Researcher: The target is a long-chain fatty acid--CoA ligase from Streptomyces globisporus, possibly just one domain of it. The binder is a 92-residue minibinder.

Target sequence: MLDADGWLRTGDLGHLDEDGYLFITGRCKDLIITSGGKNLTPSLTEFALQQSRFVSRAVMVGDRQPHPVALITLDTDELRGWAEREGVTLGPHPAREKRVRELVQEAVDTANAQLSRPARIRAFALLDEDFDVAGGLLTPSLKVRRPAVLTRYAPEIEALYGPG

Starting binder: SRELAIELGIAILIEEIFASNDPAEQLEKVIQVVELFKASKDDDLQELADIFALAVKVVLGTKDKKKAEKKLQQLIDNVAEEFAIYLDKKYN

What is the site like?

Modeller: It centres on the target's helical residues Ser43, Leu44 and Phe47, with Gln114 nearby and loops around them. Binder helices 3 and 4 lie against it. All structures and binding effects here are predictions, and experiments might show something different.

Researcher: Each variant is compared with the parent, the best design so far. What does E82T do?

Modeller: Glu82, in binder helix 4, rests against target Leu44. Threonine is expected to reduce affinity. The variant has no reliable pose, so contacts cannot say why.

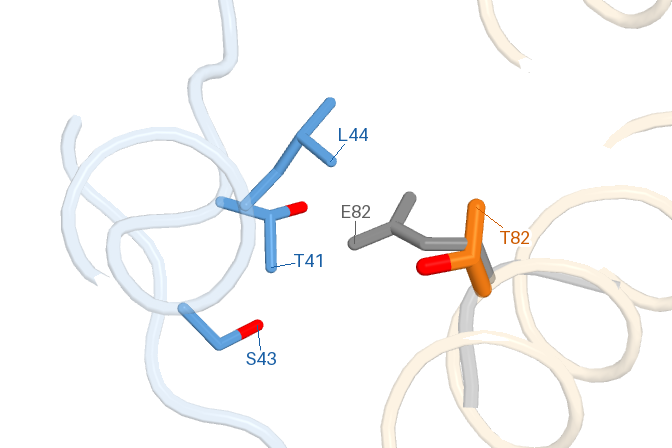
E82T laid onto the parent's pose near target Thr41, Ser43 and Leu44, with the old side chain gray, the new one orange and target residues blue. Only one of the repeated predictions is pictured each time, with dashes for its possible hydrogen bonds; a bond that most other predictions lack is treated as absent in the text.

Researcher: And V58H, K71S and D88Y together?

Modeller: Val58 in helix 3 grazes target Gln51. In helix 4, Lys71 grazes target Gln50 and Gln51, while Asp88 has no lasting contact. Computed binding goes down. The placement is uncertain, and no single swap can be blamed.

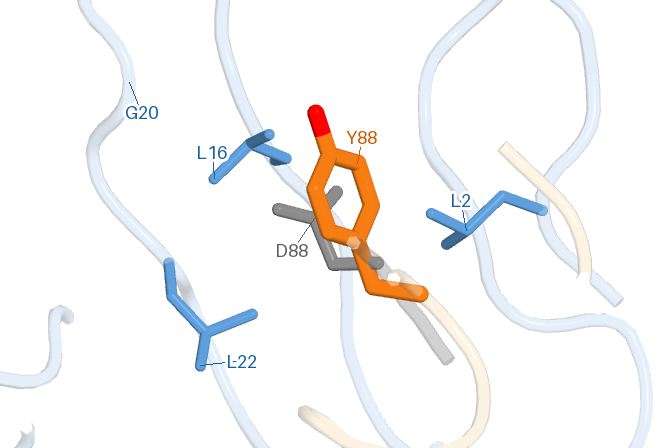
D88Y with target Leu2, Leu16, Gly20 and Leu22.

Researcher: What about F52V, in helix 3?

Modeller: Phe52 lies against target Leu44 and Phe47. This variant is expected to be a weaker binder. No dependable pose emerges, but valine may be too short to replace a ring at that patch.

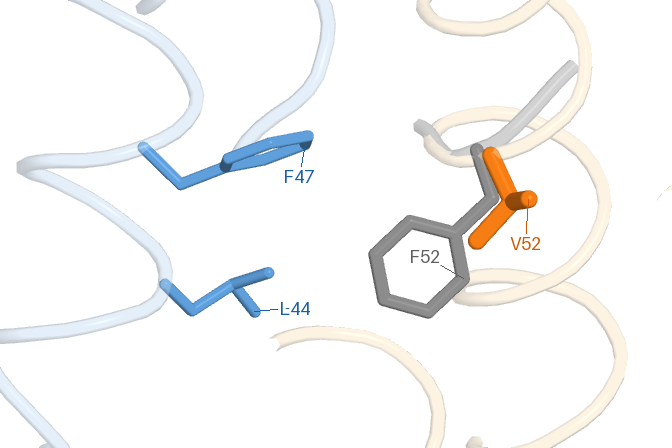
F52V laid onto the parent's pose, with target Leu44 and Phe47.

Researcher: How does K89L fare?

Modeller: Lys89, late in helix 4, has no stable target partner. Leucine is expected to enhance affinity, and this becomes the parent. Leu89 has no stable partner either, but the pose moves and binder Glu82 gains a hydrogen bond to the backbone of target Leu44, so the benefit may be indirect.

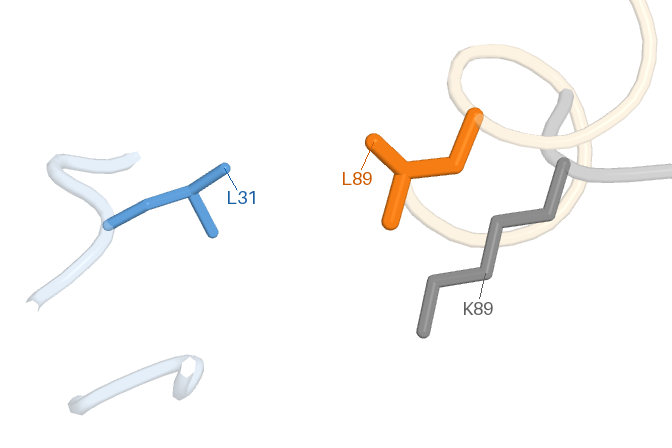
K89L with target Leu31.

Researcher: What happens with F18N?

Modeller: Phe18 in helix 1 just brushes target Leu13. Computed binding is about unchanged, so the parent stays. Asn18 brushes target Thr10, while binder Phe83 and Ala84 settle against target Leu13, perhaps making up for the lost ring.

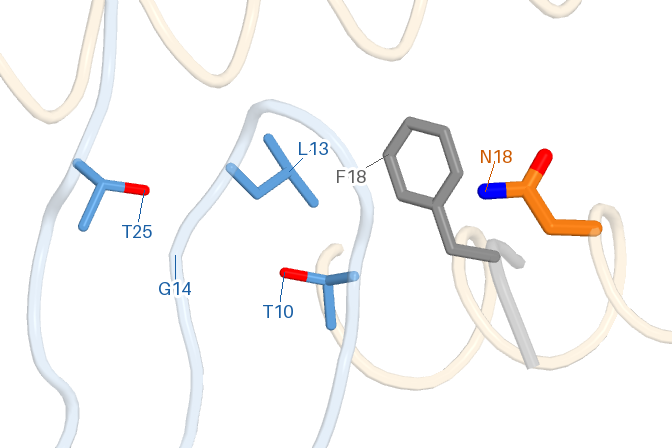
F18N with target Thr10, Leu13, Gly14 and Thr25.

Researcher: And D50N, in helix 3?

Modeller: Asp50 only skims target Gln114. Computed binding goes up sharply, and the swap is kept. In a shifted pose, Asn50 packs against that glutamine, and binder Glu47 gains a hydrogen bond to target Ser116. A neutral amide is probably easier to bury here than a charged carboxylate of similar size.

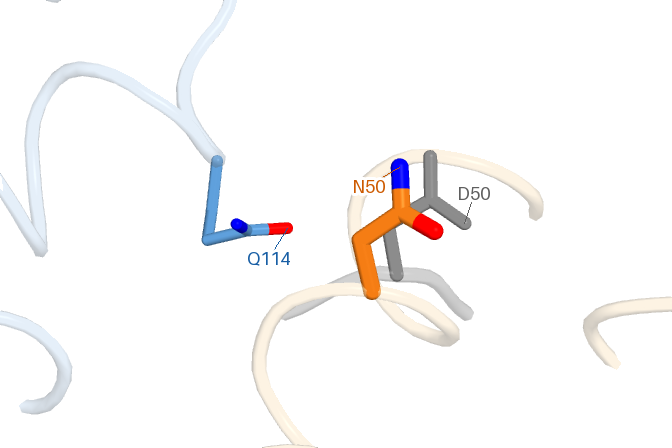
D50N with target Gln114.

Researcher: What does A55L do?

Modeller: Ala55 in helix 3 sits against target Phe47 and Gln51. Leucine is expected to reduce affinity greatly. There is no trustworthy pose, though a plausible reading is that the space fits a methyl group and little more.

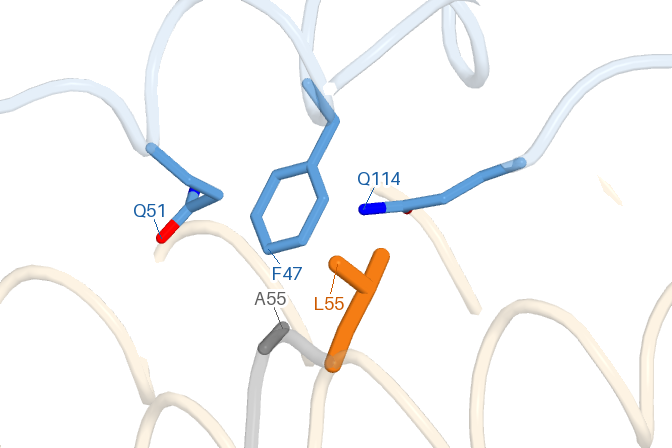
A55L with target Phe47, Gln51 and Gln114.

Researcher: How about I51V, Q74A and E82V?

Modeller: Ile51 in helix 3 contacts target Leu44, Phe47, Ala48, Gln114 and Leu115. In helix 4, Gln74 grazes target Phe47, and Glu82 packs against and hydrogen-bonds to target Ser43 and Leu44. The variant is expected to be a much stronger binder, and all three swaps carry forward.

Val51 meets target Leu44 and Ala48, Val82 meets that same leucine, and Ala74 still grazes target Phe47. Binder Phe52 gains contact with target Leu44, binder Leu54 with target Gln51, and binder Asn78 hydrogen-bonds to the backbone of target Ser43. Smaller side chains may let the helices seat better, but the credit belongs to the set.

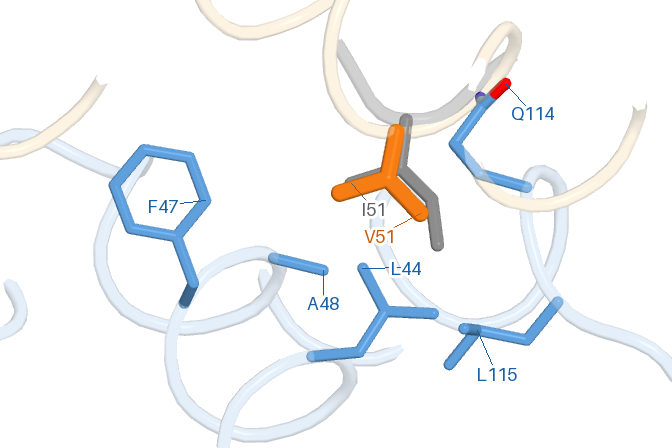
I51V with target Leu44, Phe47, Ala48, Gln114 and Leu115.

Researcher: What of E81D, A84E and D88K, all in helix 4?

Modeller: Glu81 lightly touches target Leu13 and Ser43, Ala84 rests on target Leu13 and Leu22, and Asp88 skims target Ile24. Computed binding goes down. None of the new residues holds a contact. A charge at binder position 84 may suit the leucines poorly, though that swap is not isolated.

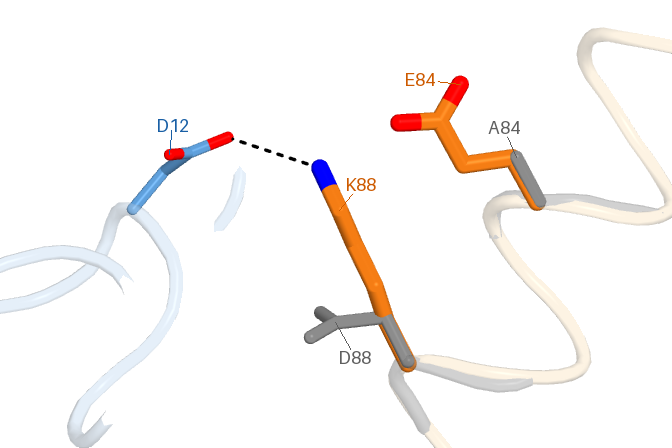
D88K and A84E with target Asp12, the parent laid onto the new pose.

Researcher: And N78I?

Modeller: Asn78 in helix 4 bonds to the backbone of target Ser43 and leans on target Phe47. Isoleucine is expected to give a much weaker binder. It packs against target Ser43, Leu44 and Phe47, but its side chain cannot hydrogen-bond. The pose moves, and binder Glu47 loses contacts with target Leu44, Leu115 and the Ser116 backbone. Together these losses probably outweigh the added packing.

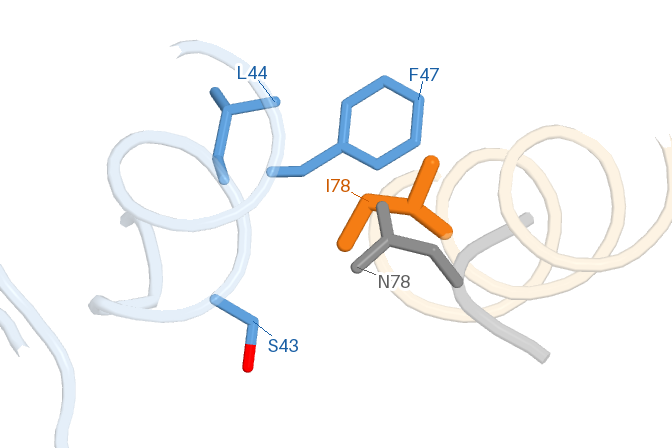
N78I with target Ser43, Leu44 and Phe47.

Researcher: What do E15W, N50H and A55L give?

Modeller: Glu15 in helix 1 brushes target Met1 and Arg9. Binder Asn50 meets target Gln114, and binder Ala55 meets target Phe47 and Gln51. Computed binding goes down steeply, with no reliable pose. A55L alone fares similarly in an earlier parent, so crowding there could be enough.

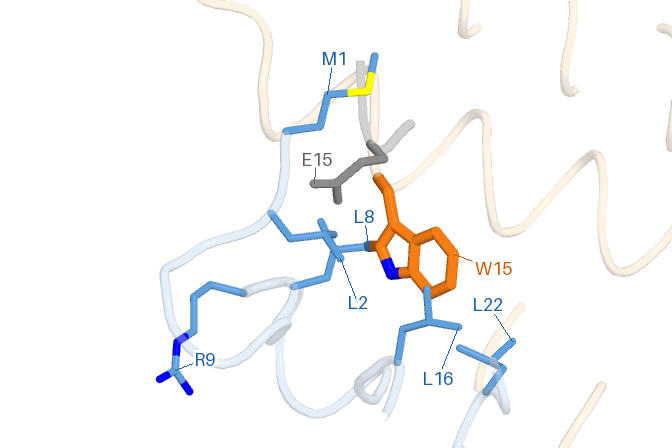
E15W with target Met1, Leu2, Leu8, Arg9, Leu16 and Leu22.

Researcher: Suppose N78I comes with L48M and E81D?

Modeller: Leu48 in helix 3 lies on target Leu44. Binder Asn78 holds target Ser43 and Phe47, and binder Glu81 skims target Leu13 and Ser43. Affinity is expected to stay about level, and the parent remains.

Met48 only grazes target Leu44, Ile78 packs against target Ser43 and Phe47, and Asp81 has no steady partner. Binder Leu8 and Ile12 gain contacts with target Leu16 and Leu8, respectively, which may offset the missing hydrogen bond. The cost of N78I appears to depend on context.

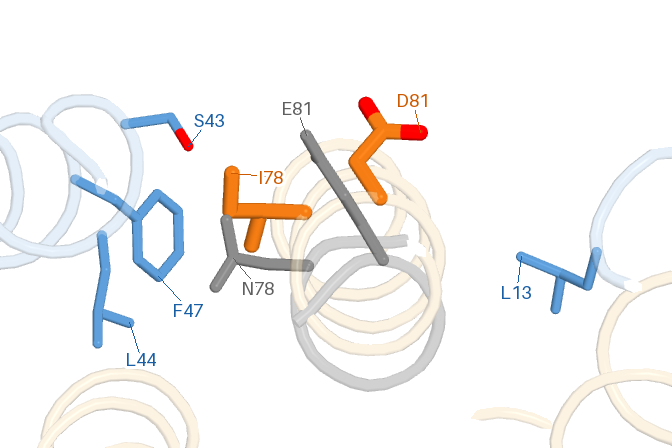
N78I and E81D with target Leu13, Ser43, Leu44 and Phe47.

Researcher: How do E15H, D88P and Y91A fare?

Modeller: Binder Glu15 brushes target Met1 and Arg9. Near the end of helix 4, Asp88 skims target Ile24 and Tyr91 has no lasting contact. These swaps are expected to reduce affinity substantially. Pro88 meets target Tyr21, while His15 and Ala91 hold no contacts. The binder shifts, losing Asn78's bond to target Ser43 and Ile85's contact with target Thr41. Proline may distort the helix, although the other swaps could contribute.

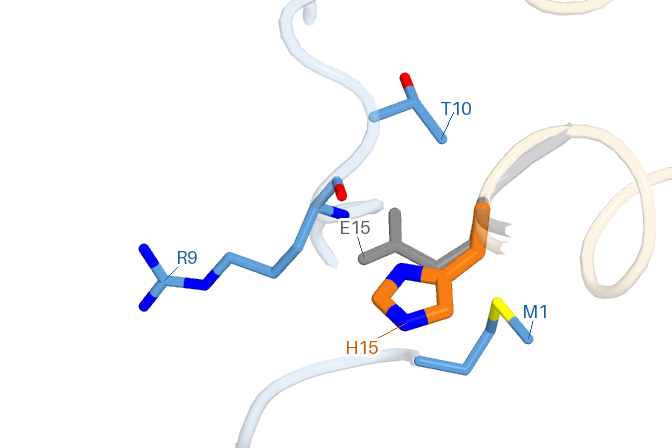
E15H with target Met1, Arg9 and Thr10, the parent laid onto the new pose.

Researcher: What about A11S, E15V and V51M?

Modeller: In helix 1, Ala11 rests on target Leu16 and Glu15 brushes target Met1 and Arg9. Binder Val51 fits against target Leu44 and Ala48. Computed binding goes down a long way.

Ser11 loses contact, Val15 grazes target Leu16, and Met51 reaches target Leu44, Gln114 and Leu115. The shifted pose adds a salt bridge from binder Asp44 to target Lys38, but binder Glu47 loses its packing and backbone bond. The longer methionine may displace it, though that is not separated from the other swaps.

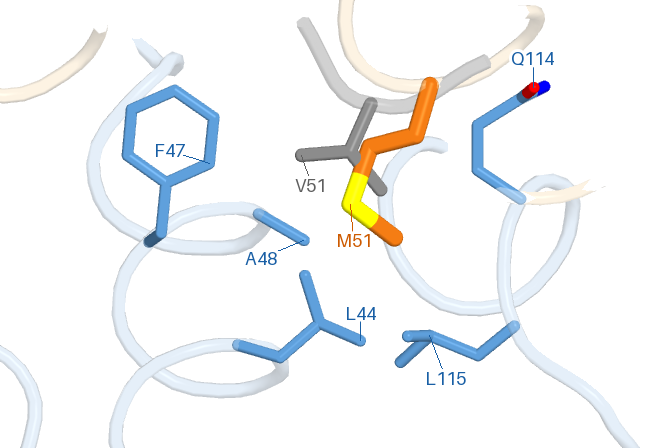
V51M with target Leu44, Phe47, Ala48, Gln114 and Leu115.

Researcher: And A39K, L48F and A74N?

Modeller: Ala39 in helix 2 has no stable contact, binder Leu48 lies on target Leu44, and binder Ala74 grazes target Phe47. Computed binding holds roughly steady, so the parent stays. Each new residue keeps its predecessor's contact pattern. As the pose moves, binder Asn78 loses its bond to target Ser43 while binder Glu81 gains one to that serine, possibly compensating.

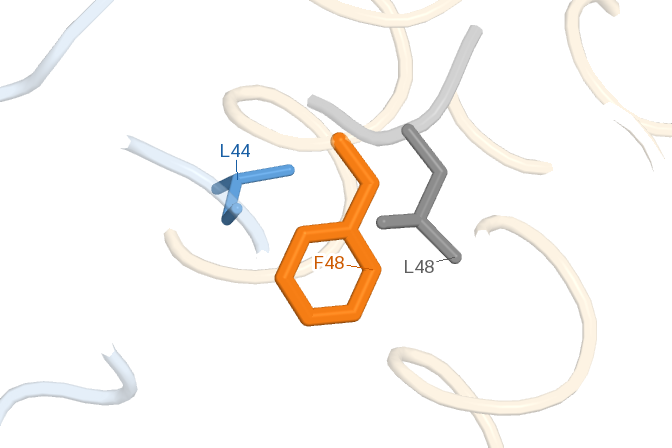
L48F with target Leu44.

Researcher: What happens with L48V, N50L and A80V?

Modeller: Binder Leu48 and Asn50 contact target Leu44 and Gln114, respectively, and Ala80 in helix 4 skims target Leu13. This is expected to be a far weaker binder. Val48 and Leu50 keep those partners, and Val80 packs against target Thr10 and Leu13, yet binder Glu47 again loses its packing and backbone bond. Position 50 may need a polar amide, but any of the swaps could be responsible.

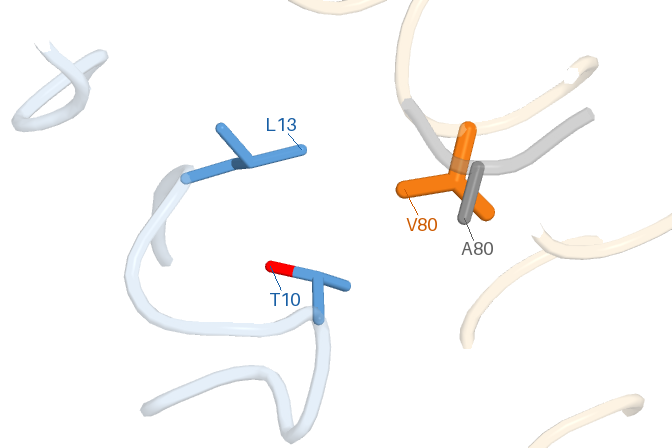
A80V with target Thr10 and Leu13.

Researcher: How about F18K, E47H and F52H?

Modeller: Binder Phe18 has no steady partner in this parent. In helix 3, Glu47 packs against target Leu44 and Leu115 and hydrogen-bonds to target Ser116, while Phe52 lies on target Leu44 and Phe47. The set is expected to enhance affinity and becomes the parent.

Lys18 holds no contact, His47 rests on target Leu115 and Ser116, and His52 on target Phe47. Binder Val51 also reaches target Gln114. Histidine rings may preserve packing while tolerating partial exposure, but the contacts do not clearly explain the gain or single out a swap.

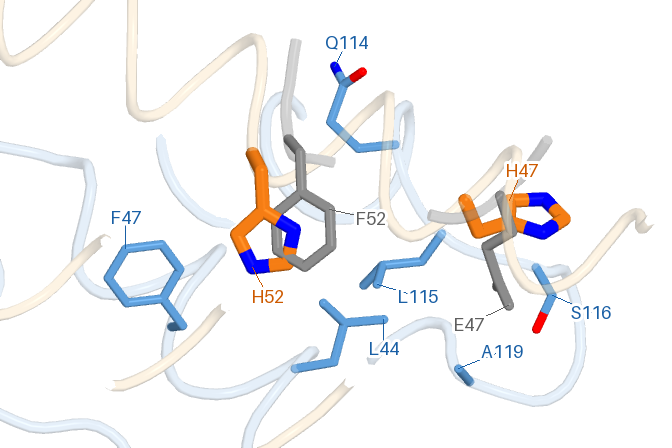
E47H and F52H with target Leu44, Phe47, Gln114, Leu115, Ser116 and Ala119.

Researcher: What does N78E do?

Modeller: Binder Asn78 still bonds to the backbone of target Ser43 and leans on target Phe47. Computed binding goes down heavily. The glutamate touches both but lacks the hydrogen bond, so it probably leaves a poorly satisfied charge beside a hydrophobic ring.

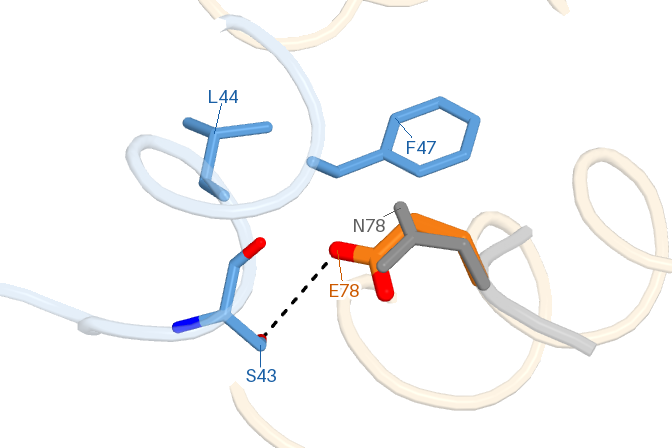
N78E with target Ser43, Leu44 and Phe47.

Researcher: Which design ranks highest overall?

Modeller: The one carrying F18K, E47H, D50N, I51V, F52H, Q74A, E82V and K89L. It is expected to be a much stronger binder than the start, and its interface is predicted with confidence.

Final binder: SRELAIELGIAILIEEIKASNDPAEQLEKVIQVVELFKASKDDDLQHLANVHALAVKVVLGTKDKKKAEKKLQALIDNVAEVFAIYLDLKYN

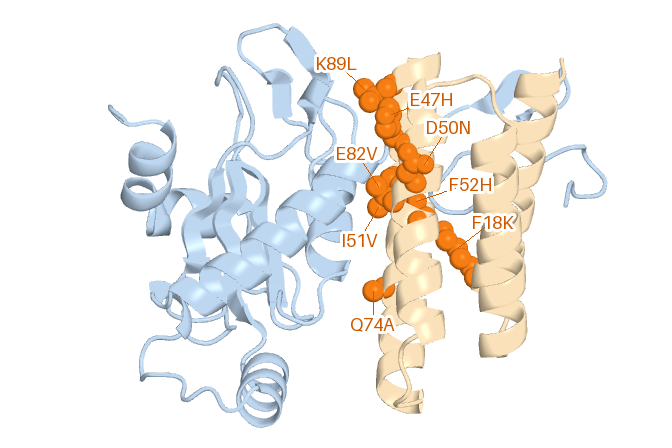
The whole final complex, with the target pale blue, the binder pale orange and side chains that differ from the start as orange spheres.

Researcher: So what does this target want from a binder?

Modeller: The predictions favor a close fit over target Leu44 and Phe47: compact valines at binder positions 51 and 82, alanine at 55 and a ring at 52, although the valines are supported only as part of a set. They favor neutral amides at binder position 50, against target Gln114, and at 78, reaching the backbone of target Ser43. Binder position 47 does best when it stays against target Leu115 and Ser116, as histidine or glutamate can. In the final model, binder Leu75 also covers target Phe47, and binder Lys67 forms a salt bridge with target Glu78.

On the binder, the predictions disfavor bulk at 55, valine at 52, threonine at 82, a negative charge at 50 or 78, and isoleucine alone at 78. With less certainty, they disfavor methionine at 51, a charge at 84 and proline in helix 4. Extra hydrophobic contact tends not to pay when it costs the neighbouring hydrogen bonds.